Mutating a minibinder against a Death-on-curing protein

The target is the Death-on-curing protein from Microbacteriaceae.

Target sequence: MSTRYVTVEEALQVIRAVHGGDPLTYIRDTVLLQFALARPAATLFGRDAYPDVHSKGAALLHSLLRNHALLDGNMRTGWVVCVLFFQLNGYEQRYDKDAQFDLILAVAAGEIEEIGAIARRLAVWFTAPQRDSGLSVSGSGNGSV

Starting minibinder sequence: MSEIRFKLNAKIQVLLMDYHAEQKKNGGRDKEKDKKIDEYLDEFAKVKSDEEAEELLKEVESF

A model of the two together, with the target as the first chain:
Amino acid sequence: MSTRYVTVEEALQVIRAVHGGDPLTYIRDTVLLQFALARPAATLFGRDAYPDVHSKGAALLHSLLRNHALLDGNMRTGWVVCVLFFQLNGYEQRYDKDAQFDLILAVAAGEIEEIGAIARRLAVWFTAPQRDSGLSVSGSGNGSV
Amino acid sequence: MSEIRFKLNAKIQVLLMDYHAEQKKNGGRDKEKDKKIDEYLDEFAKVKSDEEAEELLKEVESF
Repeated sequence: MSTRYVTVEEALQVIRAVHGGDPLTYIRDTVLLQFALARPAATLFGRDAYPDVHSKGAALLHSLLRNHALLDGNMRTGWVVCVLFFQLNGYEQRYDKDAQFDLILAVAAGEIEEIGAIARRLAVWFTAPQRDSGLSVSGSGNGSV
Repeated sequence: MSEIRFKLNAKIQVLLMDYHAEQKKNGGRDKEKDKKIDEYLDEFAKVKSDEEAEELLKEVESF
């Protein structure tokens, strides 16, 4: 299974979209930004430290909201980068105007620290489409050449 | 994903966050903004082309 991770270049594009200016002027610590972006791919004994897409997204969101890599907009950028991560992996977002912001605030304040708890909340809003079974053939179109 | 769809997605997410922050600060809902945001979310879910994304982005940016 090949997970698609958000690159530094993509995070810079998010920062530009969020703030409207040169993204480099909003970065306090590039090492902390790079660390947050790399966290979802972390391994332990050759196995993923975050074994599913939701736990990977939770680790990403937690690091971006907590490590203060940006001078401003850590919550905005952290959320948008998290959403991008799910979209790059083919997940669909169910919008919840009220509850999604509450999660962001709670994680940023340190009120929710456990990656598993964050992942369970994200799983309510980010779901894989039915394409695991929806390509009419469970074998992912084995007839393609 | 296309550049226009990437930008639209980012703007939608920021708009949602900013609206929620305003609700908490003001202690109440703005009915007109709330309804318009629901419309943007419905439209965003149905976007299939870069042309549709560009049209919606213009509306979202002028909100």

All structures and outcomes here are computed rather than measured, with each effect judged by comparing predicted interfaces.

1. The first candidate makes N9R and M17L in the binder's first helix. N9 hydrogen-bonds to target Q87, and M17 nestles among target M75, R76, W79, F101 and I104. Once both mutations are introduced, the predicted interaction strengthens, and both carry forward. R9 keeps the hydrogen bond and also lies against Q87, while L17 touches only W79, F101 and I104. Binder H20 gains a hydrogen bond to the backbone of target D98. Arginine's reach or leucine's compact shape may help, but their effects cannot be separated.

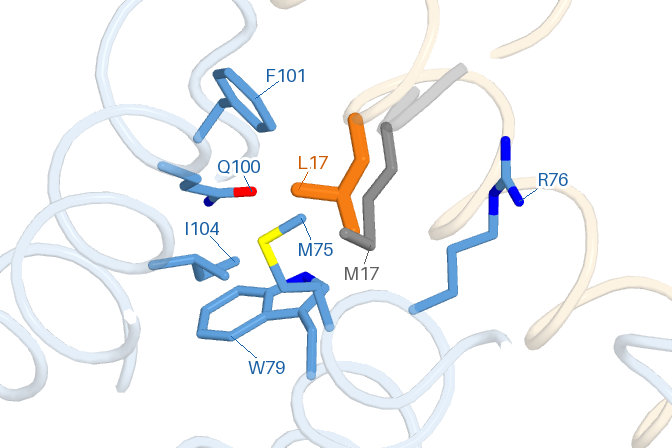
M17L, with the old side chain in gray, the new one in orange, and target residues including W79, F101 and I104 in blue. These views use one predicted model apiece and draw its polar contacts as dashes; only those that persist from model to model count as bonds in the text.

2. Next come A21I in the first helix and R29E in the following loop. A21 touches target F101, while R29 forms a salt bridge with target D98 and sits near the like-charged K97. In this variant, predicted recognition of the target is far poorer. I21 still meets F101, but E29 has no lasting contact, and binder F44 leaves target Y95. Reversing the charge removes the salt bridge, and a branched isoleucine may crowd a spot that suits alanine.

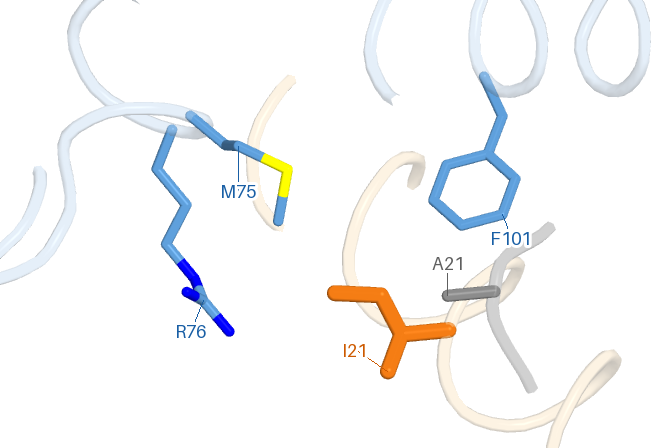
A21I beside target M75, R76 and F101.

3. This candidate combines H20D, K24R and G28I. On the first helix, H20 hydrogen-bonds to the target backbone at K97 and D98 and touches D98 and F101, while K24 pairs with target D102. Loop residue G28 has no steady partner. Relative to the best design so far, the trio seems to disfavor complex formation in the model. D20 still touches D98 and F101, R24 keeps the salt bridge and adds F101, and I28 stays unengaged. Losing histidine's hydrogen bonds may contribute, though no mutation is tested alone.

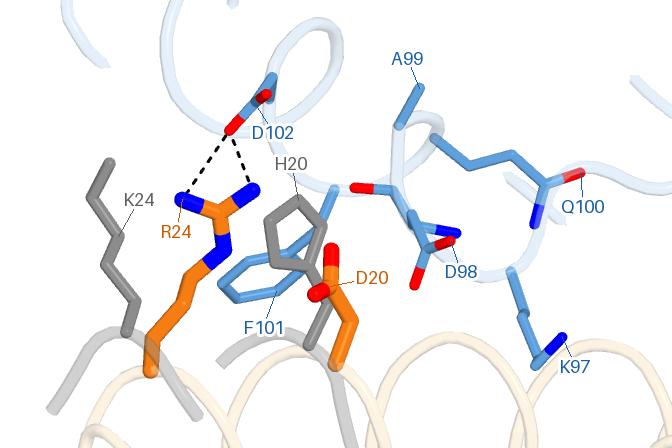
H20D and K24R with target K97, D98, F101 and D102.

4. Here H20D comes with D18N, K33L and L41F. H20 holds the target backbone as before, and nearby D18 forms a salt bridge with target R76. On the second helix, L41 rests on target Y95 and K33 has no regular contact. Predicted binding with these mutations worsens sharply. The model cannot place the binder reliably, so there are no new contacts to explain the loss.

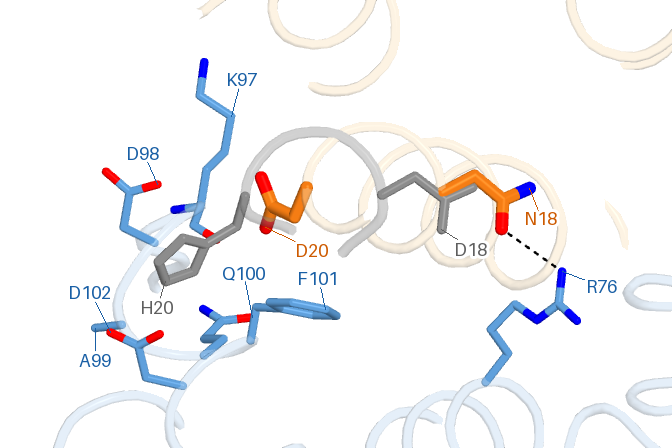
H20D and D18N with target R76, K97, D98 and F101.

5. The mutations are R9E, L17Y, K24I and F44I. On the target, R9 engages Q87, L17 touches W79, F101 and I104, K24 pairs with D102, and second-helix F44 leans on Y95. Once they are introduced, the predicted interaction stays about the same, and they are not kept. The binder shifts: E9 still hydrogen-bonds to Q87, Y17 adds M75 and R76, I24 trades the salt bridge for F101, and I44 leaves Y95. Binder M1 and F6 reach target L88, so new packing may offset the lost contacts.

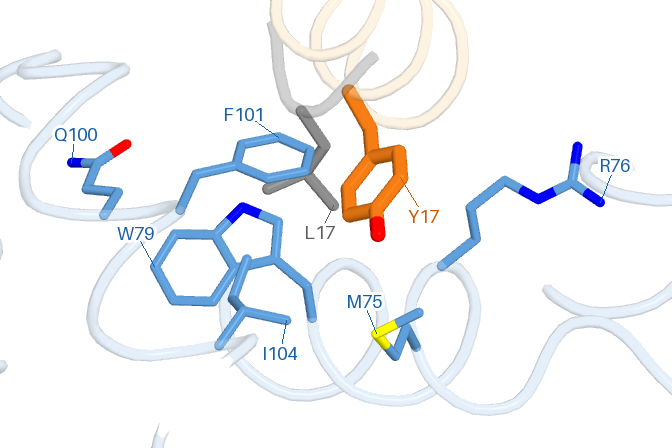
L17Y among target M75, R76, W79, F101 and I104.

6. L17M and D18N change adjacent binder residues, one resting on the target's hydrophobic patch around W79, the other paired with target R76. In this variant, modelled recognition is far poorer. M17 reaches M75 and R76 but loses F101, and N18 only grazes R76. Binder A21 also leaves F101. Giving up the negative charge opposite an arginine without a substitute bond is a plausible cost, although the methionine may share responsibility.

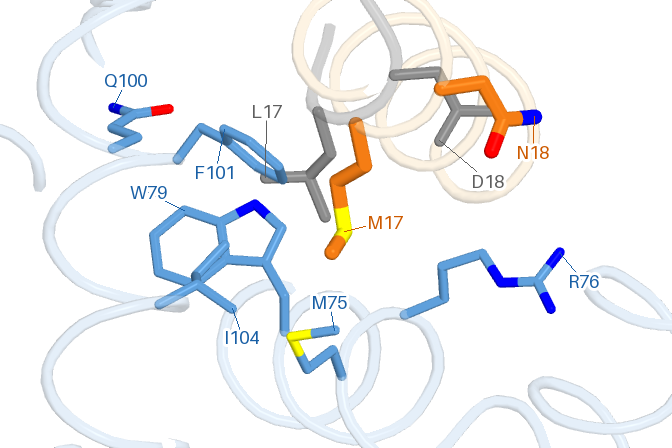
L17M and D18N beside target M75, R76, W79 and F101.

7. L17M now comes with M1H, A21W and L41M. The binder's terminal M1 touches target Q87, while L17, A21 and L41 rest on the target's W79 patch, F101 and Y95, respectively. Compared with the best design so far, this set is predicted to strongly disfavor complex formation. H1 disengages, M17 again trades F101 for M75 and R76, and W21 and M41 keep the old partners. Both candidates that enlarge A21 fare badly, suggesting limited room there, though each carries other mutations.

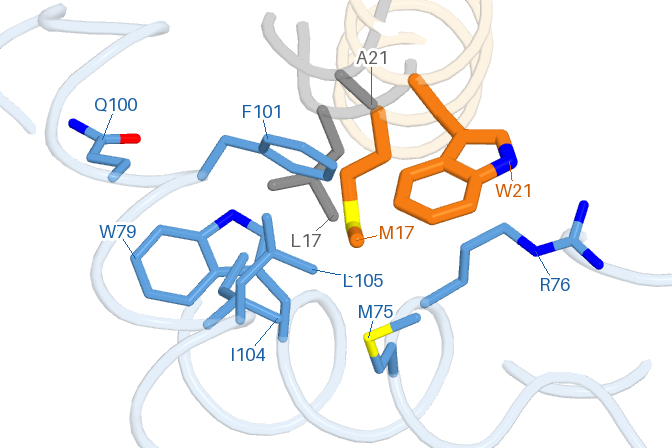
L17M and A21W with target W79, F101, I104 and L105.

8. This candidate pairs Q13E with K24R. Binder Q13, midway along the first helix, hydrogen-bonds to target W79 and Q93 and touches V80 and V83, while K24 pairs with target D102. Computed binding with this pair worsens. E13 adds a hydrogen bond to target Y95, and R24 keeps its salt bridge while lying against target F101 and L105. The cost may lie elsewhere, since binder H20 loses its bond to target D98, and binder A21 and F44 lose their aromatic partners.

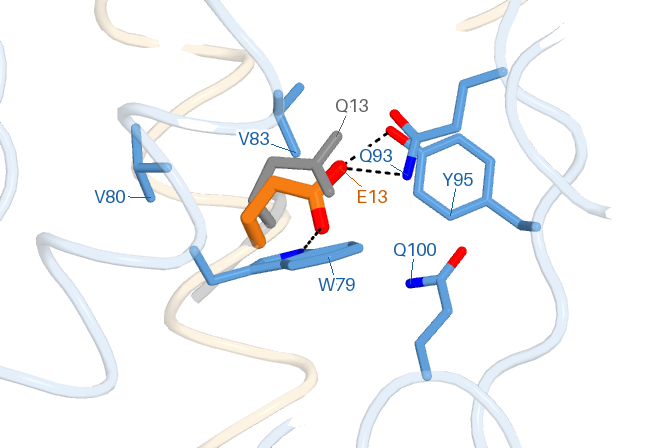
Q13E among target W79, V80, V83, Q93 and Y95.

9. Next are K11F, L16R, L17D and F44Y. K11 brushes target A17 and V18, L16 lies on target Y95 and K97, L17 occupies the W79 patch, and F44 also touches Y95. Once these are introduced, the predicted interaction weakens. The binder shifts, with F11 against target R16 and A17, binder R16 hydrogen-bonded to target Q93, and Y44 disengaged. D17 makes only glancing contacts, probably because a charged carboxylate is a poor match for a greasy surface.

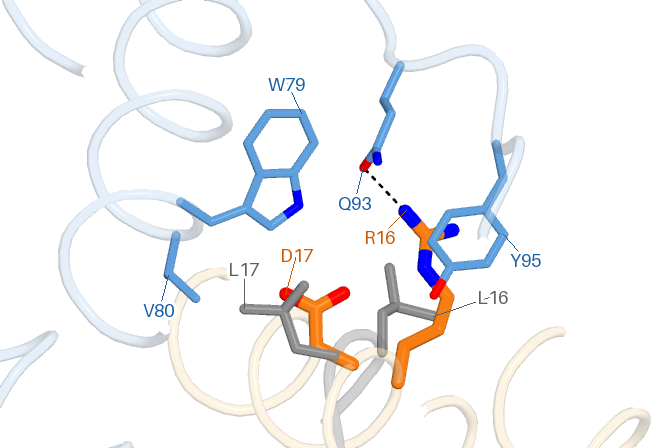
L17D and L16R near target W79, V80, Q93 and Y95, with the old binder laid onto the new pose.

10. R5Q, Y19N and H20D all sit on the first helix. Neither R5 nor Y19 holds a target contact, whereas H20 bonds to the backbone of target K97 and D98. In this variant, predicted recognition is better, making it the best design so far. D20 touches target K97, D98 and F101 and hydrogen-bonds to the D98 backbone, a bond it lacks in candidate 3. Q5 and N19 remain unengaged, and binder R9 leaves target Q87. The contacts do not readily explain the gain.

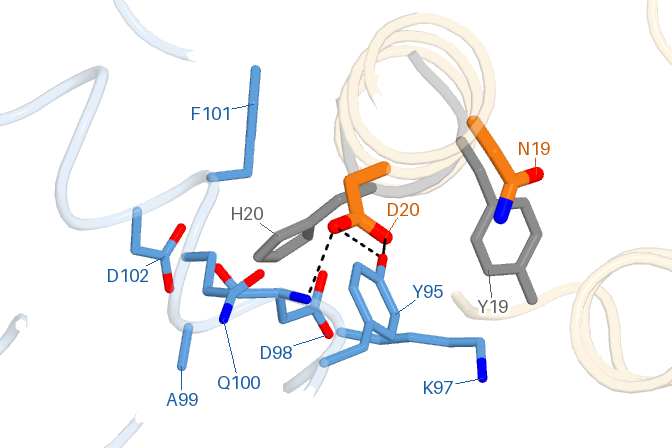
H20D and Y19N with target Y95, K97, D98 and F101.

11. This candidate makes K11W, L16F, L17Q and D20Y. On the target, K11 hydrogen-bonds to the A17 backbone, L16 touches Y95, L17 touches W79 and I104, and D20 sits against K97, D98 and F101. Predicted binding with this set worsens greatly, and no dependable arrangement of the complex emerges. Adding bulky rings while making position 17 polar may spoil the fit, but there are no contacts to confirm it.

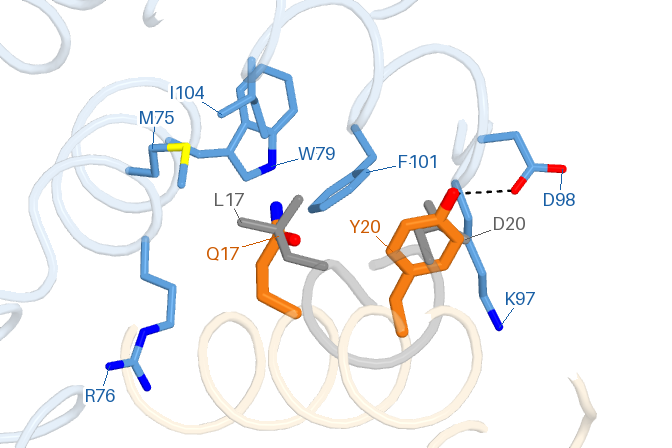
D20Y and L17Q with target W79, K97, D98, F101 and I104.

12. K11M, Q13F, L16Y and L17Y alter the same stretch. K11, L16 and L17 start with the contacts just described, and binder Q13 hydrogen-bonds to target W79 and Q93 while touching V83. Once these mutations are in place, the modelled interaction weakens sharply. The binder shifts, F13 spreads over target V80, V83, L84, Q87 and Y95, and Y17 hydrogen-bonds to target W79, Q93 and Q100. M11 and Y16 stay on target A17 and Y95. Binder D20 and A21 both leave target F101, suggesting that the larger side chains displace that part of the helix.

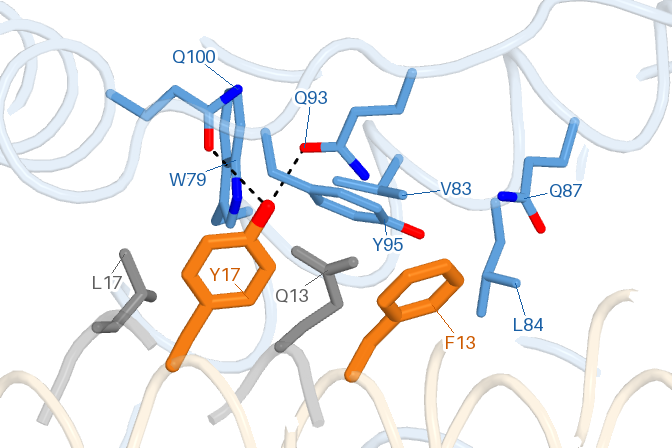
Q13F and L17Y among target W79, V83, Q87, Q93 and Y95.

13. The mutations are K11A, Q13E, L17M and K24R. Binder K11 bonds to the backbone of target A17, and Q13 to target W79 and Q93. L17 touches target W79 and I104, and K24 pairs with target D102 while lying on F101 and L105. Relative to the best design so far, the set seems to favor complex formation in the model, and it carries forward. A11 only brushes A17, E13 hydrogen-bonds to target W79 and Y95, and M17 touches target R76 and W79. R24 switches to target D98, engaging both its charge and its backbone, while binder M1 and F6 gain target L88. Q13E and K24R together fare worse in candidate 8, so their value probably depends on the surrounding residues.

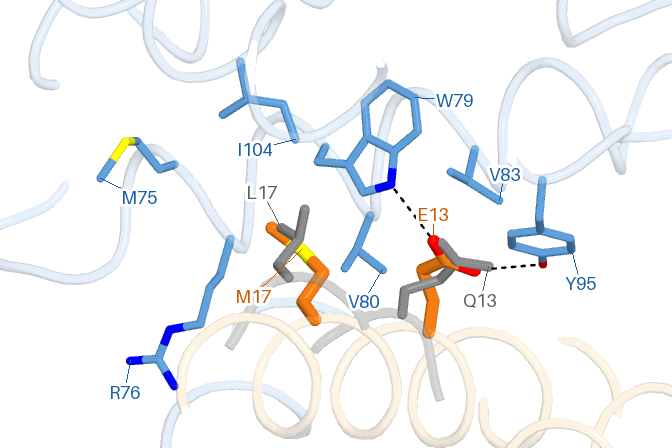
Q13E and L17M with target R76, W79, V80, V83 and Y95.

14. D18N is now joined by Q23E on the first helix and D42E on the second. D18 forms its salt bridge with target R76, and the other two have no stable contact. In this variant, predicted recognition is essentially intact, and the mutations are not kept. N18 hydrogen-bonds to R76, E23 skims target K97, and E42 stays unengaged. That hydrogen bond, absent in candidate 6, may stand in for the salt bridge.

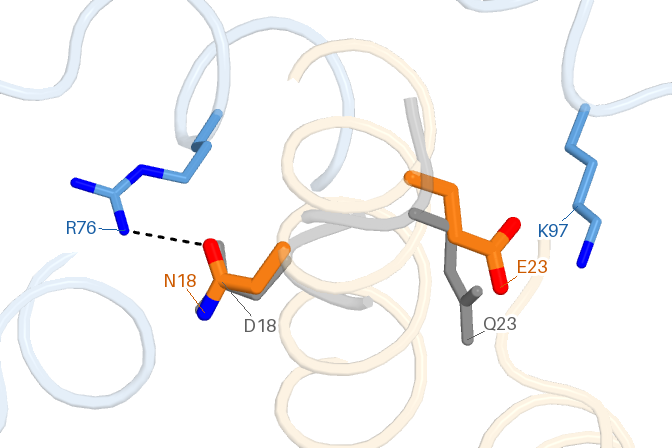
D18N and Q23E with target R76 and K97.

15. Here the mutations are M1I, A11L, R29Y and D38Y. M1 touches target L88 and A11 brushes target A17. R29 sits near target K97, which forms a salt bridge with D38 on the binder's second helix. Against the best design so far, the set is predicted to strongly disfavor complex formation. Each new side chain finds a target partner: I1 meets Q87 and L88, L11 meets A17, Y29 hydrogen-bonds to K97, and Y38 rests on Y95. However, the salt bridge disappears and binder E13 leaves target W79, losses that may outweigh the added packing.

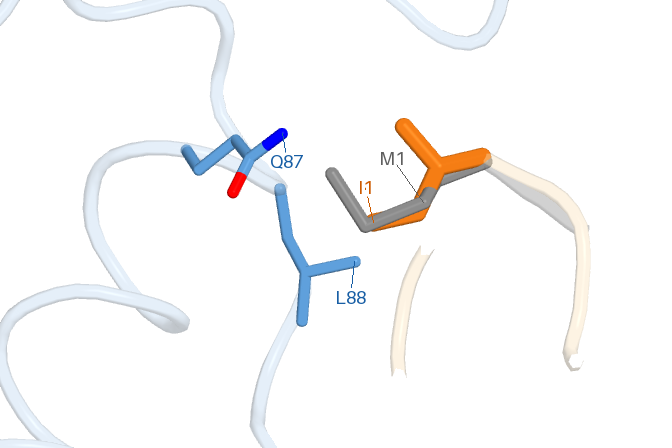
M1I beside target Q87 and L88.

16. This candidate makes M1W, K7Y and D18W. M1 touches target L88, first-helix K7 touches target Q13, and D18 pairs with target R76. Computed binding with these aromatics worsens greatly. W1 adds target L84 and Q87, and Y7 adds target R16 and A17, but W18 hardly meets R76. Binder E13 also loses its bond to target Y95. As in candidate 6, leaving R76 without a polar partner is a likely cost.

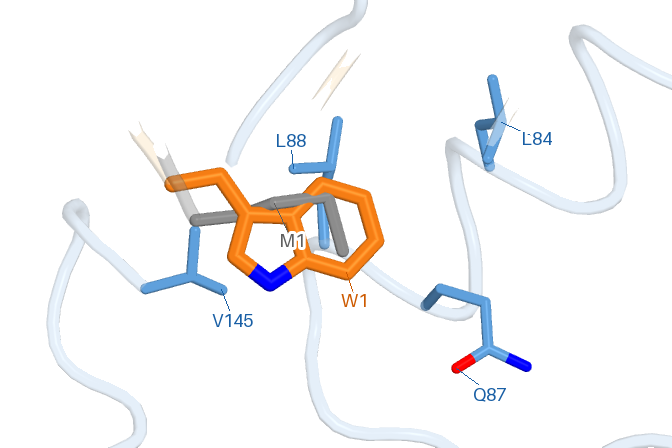
M1W with target L84, Q87, L88 and V145.

The best design overall is candidate 13, which has a confidently modelled interface and is predicted to bind far better than the start. It carries R5Q, N9R, K11A, Q13E, Y19N, H20D and K24R, with position 17 back at methionine.

Final sequence: MSEIQFKLRAAIEVLLMDNDAEQRKNGGRDKEKDKKIDEYLDEFAKVKSDEEAEELLKEVESF

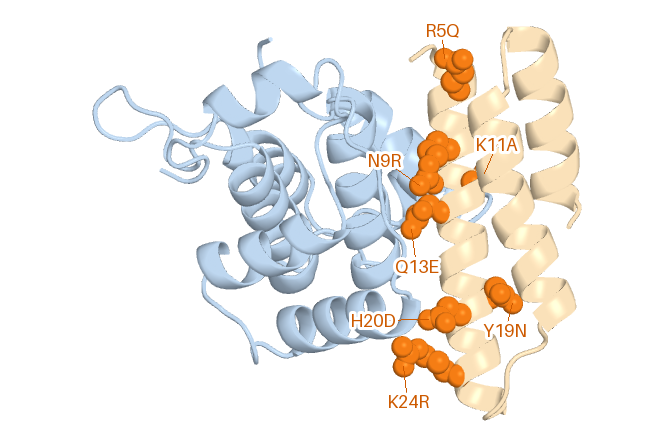
The whole final complex, with the target in pale blue, the binder in pale orange, and side chains that differ from the start as orange spheres.

The predictions favor a binder whose first helix carries most of the interface. F6 and V14, never mutated here, cover a largely hydrophobic surface that includes target V18, V80, L84 and L88, while binder L16 and L41 rest on target Y95. Position 13 suits glutamine or glutamate hydrogen-bonded to target W79. Position 17 suits leucine or methionine against the same ring, with tyrosine tolerated in one combination.

Around this core, the favored binder residues are polar: arginine at 9 bonding to target Q93 and Y95, aspartate or a hydrogen-bonding asparagine at 18 facing target R76, a positive charge at 24 near target D98 or D102, and aspartate at 38 facing target K97. Position 20 accepts histidine or aspartate, depending on the rest of the sequence.

Because every candidate changes several residues, these preferences are inferences. The predictions argue against enlarging A21, placing aspartate or glutamine at 17, leaving target R76 unpartnered, and loading the first helix with large aromatics, which can add local contacts while the complex as a whole fares worse.